A nanobody against a probable ferredoxin from Blastopirellula

The starting design was a 120-residue nanobody (VHH) with no reliably predicted way of sitting on its target, a probable ferredoxin from Blastopirellula.

Target sequence: MPNWVRVAAISEVPADGGLERVVAGRIIGLFCVDDRYFAIDGICAHQGGPVGKGGICGAIVTCPWHGWQYDVTSGKHELSEIRQQTFPVERRGDDLFVDMEERS

Starting nanobody: QVQLQESGGGLVQPGGSLRLSCAASGSIFRILTSGWYRQTPGNQRELVATIYYGGFTEYADSLKGRFTISRENAENTVYLQMNSLKPEDTAIYYCKYVIVTEDLEYYEYWGQGTQVTVSS

Predicted starting complex, target first:
């Protein structure tokens, strides 16, 4: 069952980085790429760094601790089979909602 | 607001074993890393072992599998099993936690240290 949660106003998401939010007991990174919005697990799968604080270039976020790079649209690490979990995002007016239901 | 309780140190003969533990309590949203460092007089603290949020572990190269880090997430407790102890393992051992709060602030906490002495 979907679990949609309001996480931010659209205006809060930086153009060149991410926005961290605590949502349903999880840390989530929110990103804007070409006027589309994406949500990934905010804790880096490598060593636990704050990927949601990372800089973004195109769709690629760089974790500030050890420089691992992830495509925010898919969660994929650029150089391995490792993935950050992703979450569906819906724009509803000026607000962003994220489906916090766990998906395979 | 976070308290660390270390235990398990003491005096041991060469070749012996000790198990250190460090329980964290207080206002904890997420533990990002936990681990162990050690320090001898006149030297800087050095890494012994770290366990990361996702369960990945890292060890100082010089320990060569003699030490094993583990954790119990339900109890917020990290353990260091030390086997085949040598006199050069004599040090004060400190646990370290890195946590994040619900306000997305990151903090390091250090234990007070526990003495491990391996007789020569």
């Amino acid at each position: 069952m979907p679990n949609w949660v309001r996480v931010a106003a659209i205006s809060e998401v930086p153009a060149d980085g991410g926005l961290e939010r605590v949502v349903a007991g999880r840390i989530i990174g929110l990103f804007c790429v070409d006027d589309r919005y994406f949500a990934i697990d905010g804790i880096c799968a490598h060593q636990g760094g704050p990927v949601g604080k990372g800089g973004i270039c195109g769709a690629i976020v760089t974790c500030p601790w050890h420089g691992w790079q992830y495509d925010v649209t898919s969660g994929k690490h650029e150089l391995s089979e490792i993935r950050q979990q992703t979450f569906p995002v819906e724009r509803r007016g000026d607000d962003l909602f994220v489906d916090m239901e766990e998906r395979s | 607001q976070v308290q660390l309780q270390e235990s398990g140190g003491g005096l041991v003969q060469p070749g012996g074993s000790l198990r250190l533990s460090c329980a964290a309590s207080g206002s904890i949203f997420r533990i990002l890393t936990s681990g162990w460092y050690r320090q001898t007089p006149g030297n800087q603290r050095e890494l012994v072992a770290t366990i990361y949020y996702g369960g990945f572990t890292e060890y100082a190269d010089s320990l060569k599998g003699r030490f094993t880090i583990s954790r119990e997430n339900a109890e917020n407790t990290v353990y260091l099993q030390m086997n085949s102890l040598k006199p050069e393992d004599t040090a004060i051992y400190y646990c370290k936690y890195v946590i994040v709060t619900e306000d997305l602030e990151y903090y390091e906490y250090w234990g007070q240290g526990t003495q491990v002495t391996v007789s020569s």

Every structure and every effect on binding here was computed, not measured. Each design was made from, and compared with, the best one so far, called the parent sequence. All swaps were in the binder.

The first design made the swap L32R in CDR1, where the leucine had no contacts that could be trusted. L32R appeared detrimental to predicted binding and was dropped. The variant had no settled position on the target either, so contacts could not explain the loss.

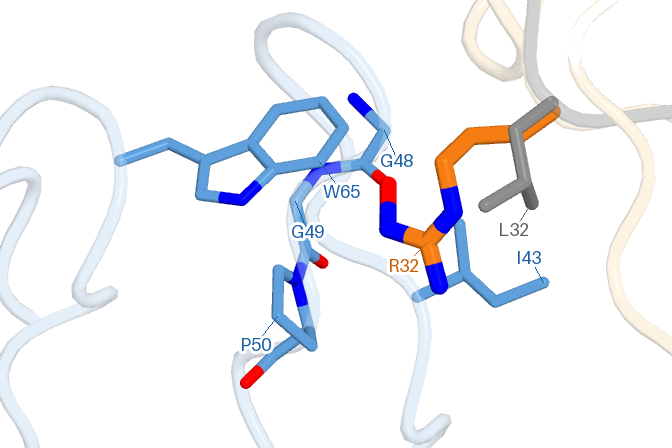
L32R with target I43, G48, G49, P50 and W65, showing the old side chain in gray, the new one in orange and target residues in blue. These views use one predicted model apiece and draw its polar contacts as dashes; the text goes by what most predictions agree on, which may be fewer bonds.

E58P put a proline in place of a CDR2 glutamate whose partners were likewise unknown. With E58P applied, binding was predicted to stay about flat, and the parent sequence stood. The nanobody's placement remained uncertain.

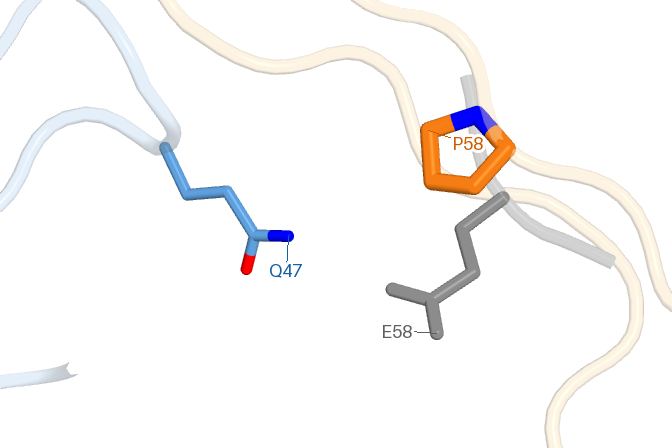
E58P with target Q47.

F29Y+Y52F added a hydroxyl to a CDR1 ring and took one from a CDR2 ring, neither of which had known contacts. Predicted affinity was compromised, and the pair was dropped. No dependable binding mode emerged, and the loss could not be assigned to either swap.

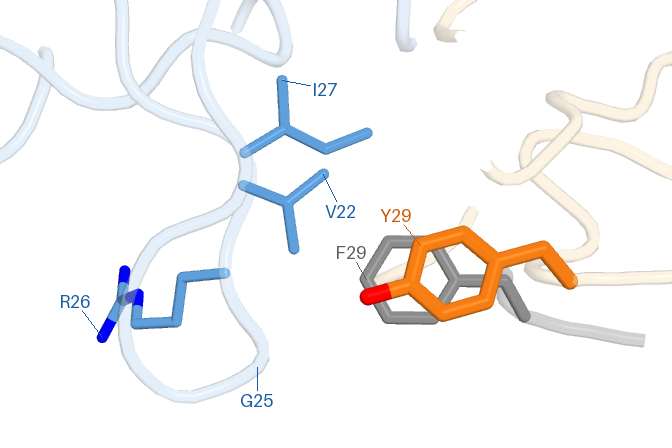
F29Y with target V22, G25, R26 and I27.

L104A trimmed a CDR3 leucine, also without assigned partners, to a methyl side chain. The swap appeared detrimental to modelled binding and was discarded. The complex was still too ill-defined to suggest why.

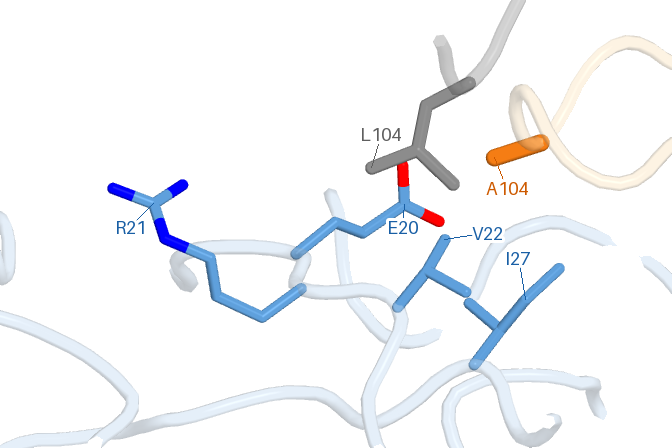
L104A with target E20, R21, V22 and I27.

L104I exchanged the same leucine for its isomer, which branches closer to the backbone. Binding was predicted to go up, and L104I entered the parent sequence. The nanobody now took a defined position, with I104 resting against target strand residues E20, V22 and I27. The stiffer isoleucine may have fitted this largely hydrophobic patch better than leucine.

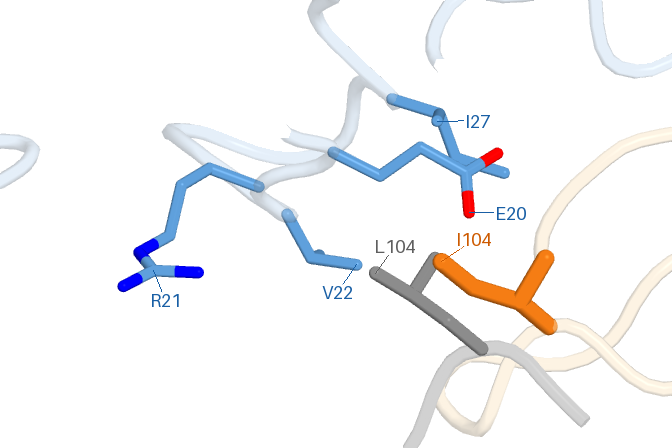
L104I with target E20, R21, V22 and I27.

L32R was tried on this new parent sequence, in which L32 lay against target I43 and G48. Predicted affinity was severely compromised, and leucine stayed. The nanobody lost its defined position, perhaps because this version of the interface could not accommodate a long, charged side chain there.

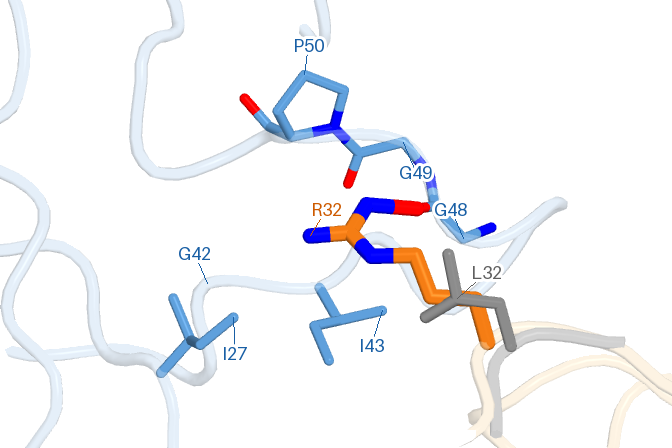
L32R with target I27, G42, I43, G48, G49 and P50.

I104N put a polar amide where isoleucine touched target E20, V22 and I27. It appeared highly detrimental to predicted binding and was rejected. The placement again became uncertain, consistent with this patch needing a hydrophobic partner.

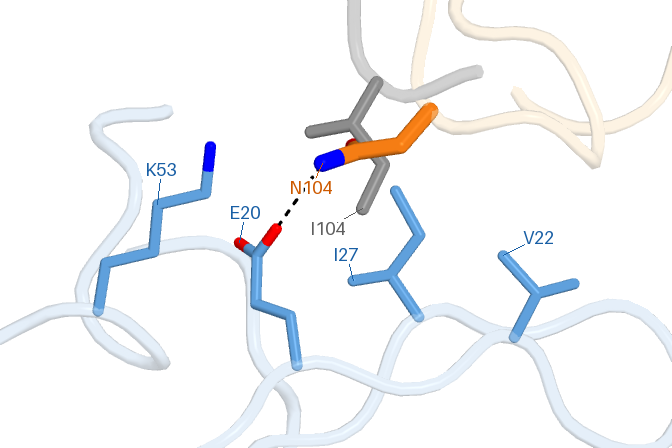
I104N with target E20, V22, I27 and K53.

Y52F+V100I changed a CDR2 tyrosine that lay on target H46 and Q47, and a CDR3 valine that touched target I27. With both applied, computed binding went up, and the pair was carried forward. Each new residue kept its predecessor's partners. Binder T33 gained packing against target Q47 and binder Y53 against target A45, while binder I104 lost touch with target I27. A closer fit along the target loop may have helped, but neither swap could be credited alone.

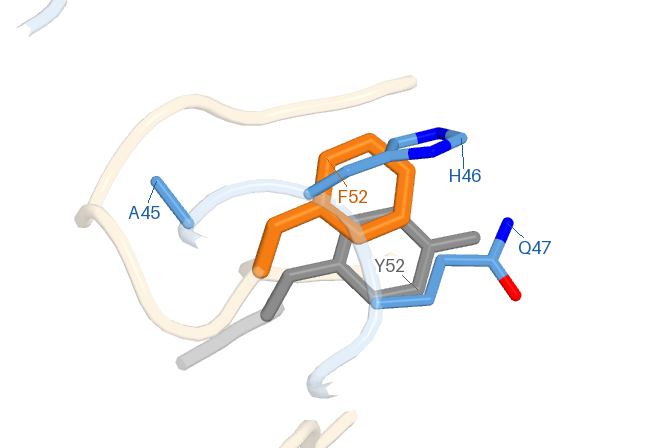
Y52F with target A45, H46 and Q47.

L32R was applied to the updated parent sequence, where L32 still touched target I43 and G48. Predicted affinity was essentially unaltered, so the swap was not kept. R32 hydrogen-bonded to the backbone of target Q47 and lay against target G48 and W65, while binder I100 and I104 picked up target I43 and I27, respectively. However, binder T33, F52 and Y53 lost their respective packing against target Q47, H46 and A45. The gains and losses may have cancelled.

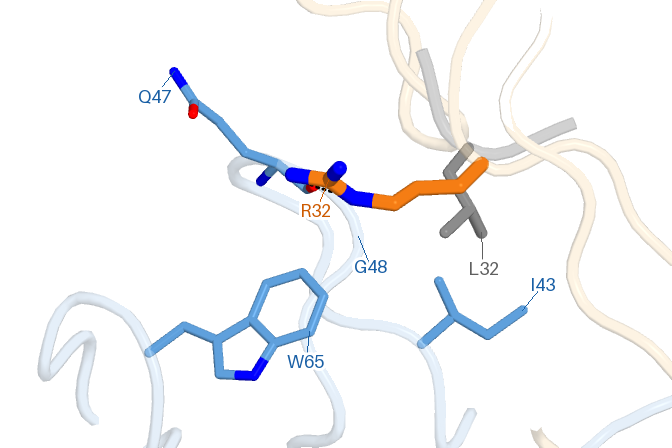
L32R with target I43, Q47, G48 and W65.

V98K put a lysine in place of a CDR3 valine that had no consistent contact with the target. It appeared beneficial to predicted binding and joined the parent sequence. K98 only grazed target Q47 and W65, which did little to explain the gain.

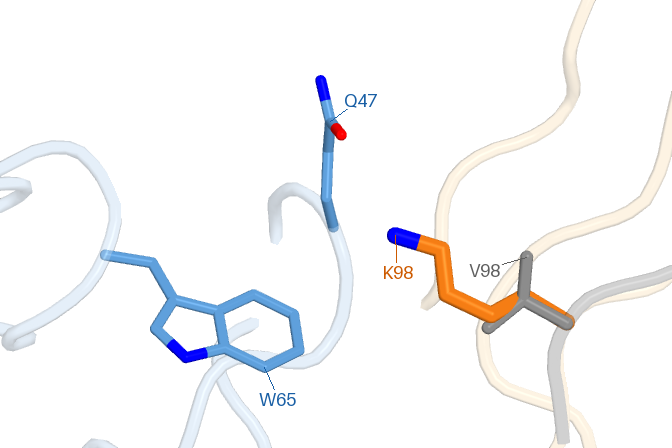
V98K with target Q47 and W65.

G54W placed a bulky indole at a CDR2 glycine whose backbone hydrogen-bonded to that of target A45. Binding was predicted to go down sharply, and the swap was dropped. The variant could not be placed reliably, suggesting that there was no room for tryptophan where the two backbones met.

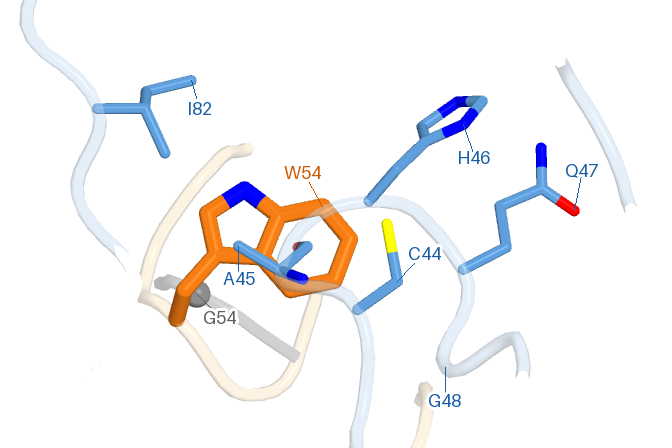
G54W laid onto the parent sequence's pose, with target C44, A45, H46, Q47, G48 and I82.

G54V put a smaller, branched side chain at the same glycine beside target A45. Modelled affinity was badly compromised, and glycine stayed. V54 touched target A45, but without the backbone hydrogen bond. Binder L32, T33 and F52 lost target G48, Q47 and H46, respectively, although binder I104 gained target E20. Even valine seemed large enough to push the loops apart.

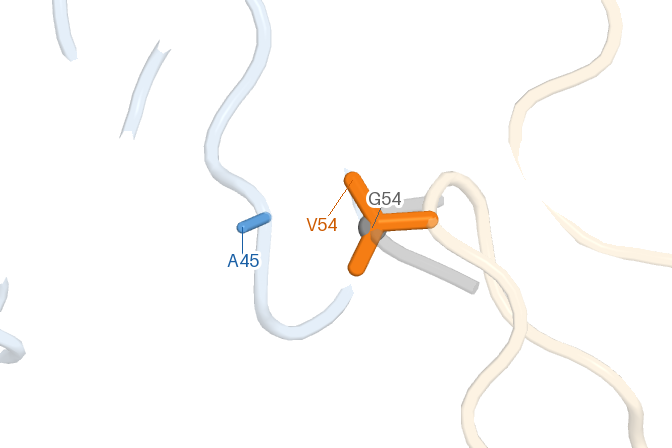
G54V with target A45.

G54R gave the glycine paired with target A45 a long, flexible, charged side chain. It appeared strongly detrimental to computed binding and was discarded. R54 touched target A45 and hydrogen-bonded to the backbone of target R83, and binder I104 gained target E20. Yet the glycine's backbone bond was gone, and binder R30, L32 and T33 lost target I43, G48 and Q47, respectively. Taken together, the swaps here suggested that close backbone approach mattered more than anything these side chains added.

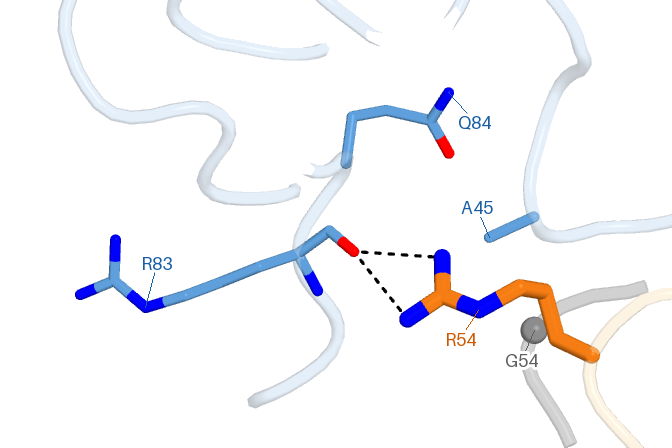
G54R with target A45, R83 and Q84.

I104N+Y106R altered two CDR3 residues, the isoleucine then touching target V22 and I27 and a tyrosine lying on target W65. With both applied, predicted binding fell steeply, and neither was kept. N104 hydrogen-bonded to target E20. R106 hydrogen-bonded to the backbone of target G48 and rested against target P50 and W65, while binder F29 lost target V22. The new polar contacts apparently could not replace the lost hydrophobic packing. I104N alone had been very costly earlier, so the effect of Y106R remained unclear.

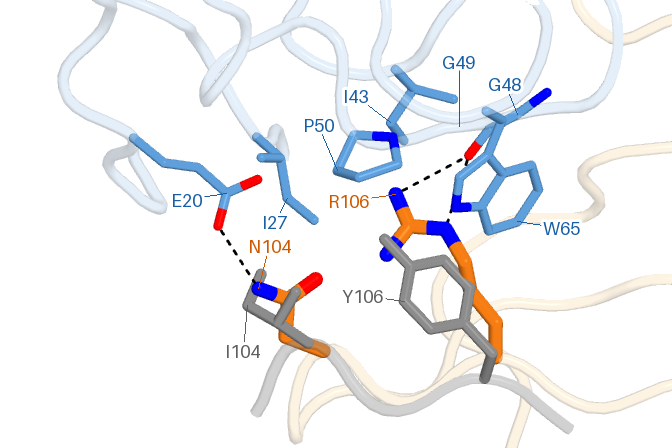
I104N+Y106R with target E20, I27, I43, G48, G49, P50 and W65.

L32F put an aromatic ring where leucine met target I43 and G48. Predicted affinity was heavily compromised, and the parent sequence stood. F32 lay on target Q47 and G48, and binder I104 gained target E20. Binder T33 lost target Q47, binder Y53 lost its backbone hydrogen bond with target H46, and binder F56 lost target A45. The rigid ring probably crowded this target loop and disturbed its pairing with CDR2.

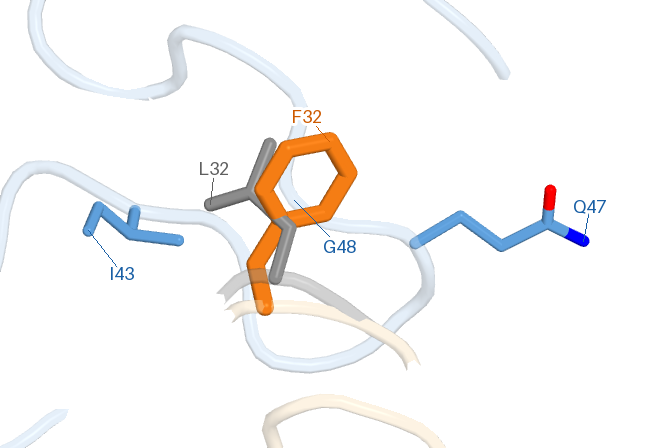
L32F with target I43, Q47 and G48.

R30L replaced a CDR1 arginine that hydrogen-bonded to the backbone of target G25, touched target I43 and sat near the positive charge of target R26. The swap appeared detrimental to predicted binding and was dropped. L30 lay against target I27 instead. Binder L32, T33 and F52 lost target G48, Q47 and H46, respectively, while binder I104 gained target E20. The arginine's contacts seemed to be worth more than relief from any charge repulsion.

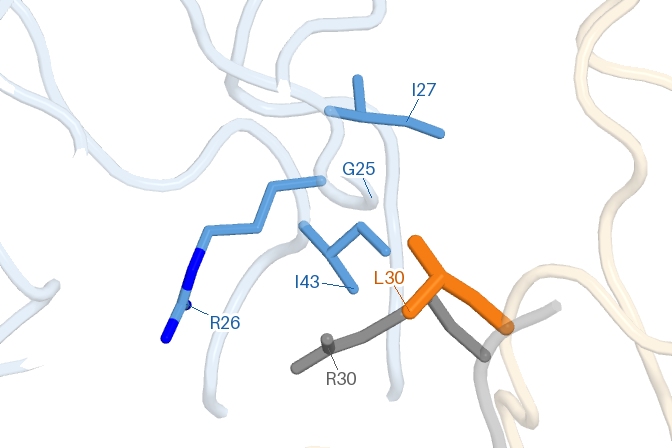
R30L with target G25, R26, I27 and I43.

L32R was tried on the parent sequence that now carried V98K, with L32 again against target I43 and G48. Binding was predicted to go up, and the swap was kept. As before, R32 hydrogen-bonded to the backbone of target Q47 and lay against target G48 and W65, but this time no contacts were lost elsewhere. Only V98K distinguished this design from the neutral attempt, so the benefit appeared to depend on that lysine, though the contacts did not show how.

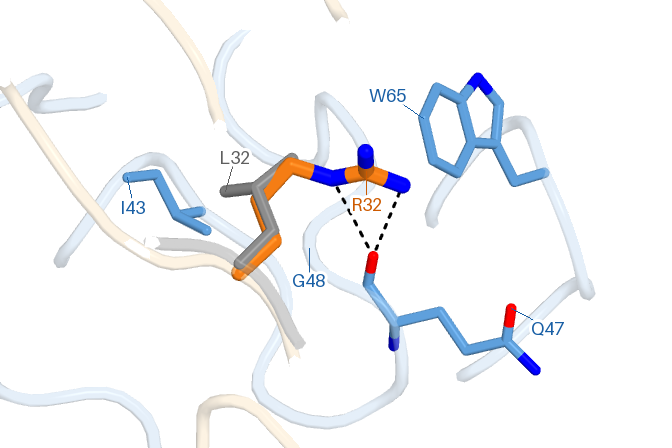
L32R with target I43, Q47, G48 and W65.

R30N put a short, neutral amide in place of the arginine that bonded to the backbone of target G25, touched target I43 and lay near target R26. Computed affinity was compromised, and arginine stayed. N30 kept only the contact with target I43. Asparagine can donate a hydrogen bond, but it was probably too short to make this one.

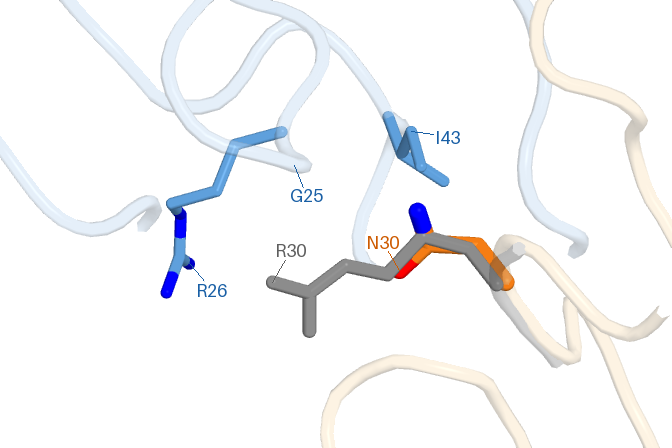
R30N with target G25, R26 and I43.

I104W put a large aromatic side chain where isoleucine sat on target E20, V22 and I27. It appeared highly detrimental to modelled binding and was rejected. W104 hydrogen-bonded to target E20 and spread over target E20, I27, I43, G49 and P50. However, both it and binder F29 lost target V22, while target A45 lost its backbone hydrogen bond with binder Y53 and its packing with binder F56. The indole probably made its extra contacts by levering the other loops out of place.

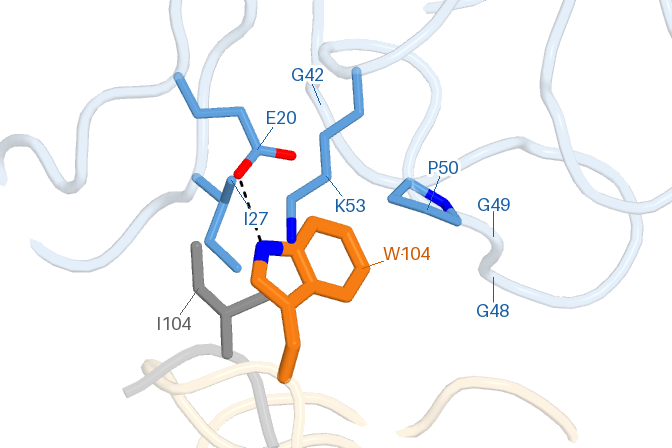
I104W with target E20, I27, G42, G48, G49, P50 and K53.

The best design overall carried L32R+Y52F+V98K+V100I+L104I. It was predicted to bind far better than the starting nanobody, through a confidently modelled interface.

Final sequence: QVQLQESGGGLVQPGGSLRLSCAASGSIFRIRTSGWYRQTPGNQRELVATIFYGGFTEYADSLKGRFTISRENAENTVYLQMNSLKPEDTAIYYCKYKIITEDIEYYEYWGQGTQVTVSS

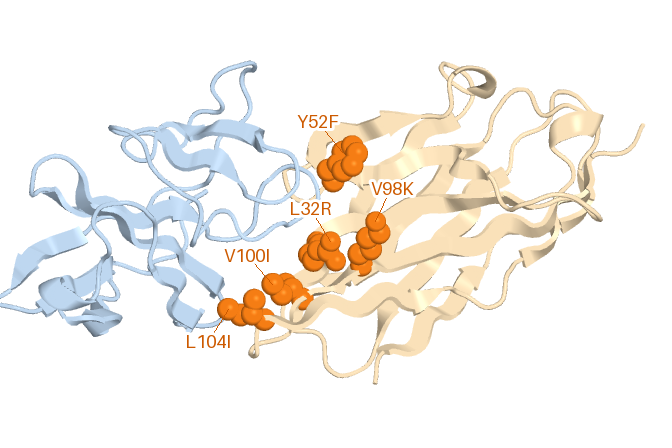
The final complex, with the target in pale blue, the binder in pale orange and the side chains that differ from the start as orange spheres.

Overall, the predictions favored a binder that covered the target's strand patch with hydrophobic side chains. Binder F29, I100 and I104 shared target I27, and F29 and I104 also covered target V22. Position 104 did best with isoleucine, ahead of leucine, small alanine, polar asparagine and bulky tryptophan. Nearby, binder position 30 favored an arginine that reached the backbone of target G25, despite the neighboring target R26.

Along the target loop from I43 to G48, the predictions favored close backbone pairing through binder Y53 and G54, with Y53 also hydrogen-bonding to target D41. Aromatic residues surrounded this pairing: binder F52 lay on target H46 and Q47, and binder F56 on target A45, H46, W68 and I82. Binder T33 and Y106 added contacts with target Q47 and W65, respectively. Lysine was preferred to valine at binder position 98 despite scant contact, and arginine beat leucine at position 32 only once that lysine was present. The swaps to avoid, by these predictions, were those that added a side chain at 54, put phenylalanine at 32, shortened the arginine at 30, or traded the isoleucine at 104 for polarity or bulk, even when they brought new hydrogen bonds.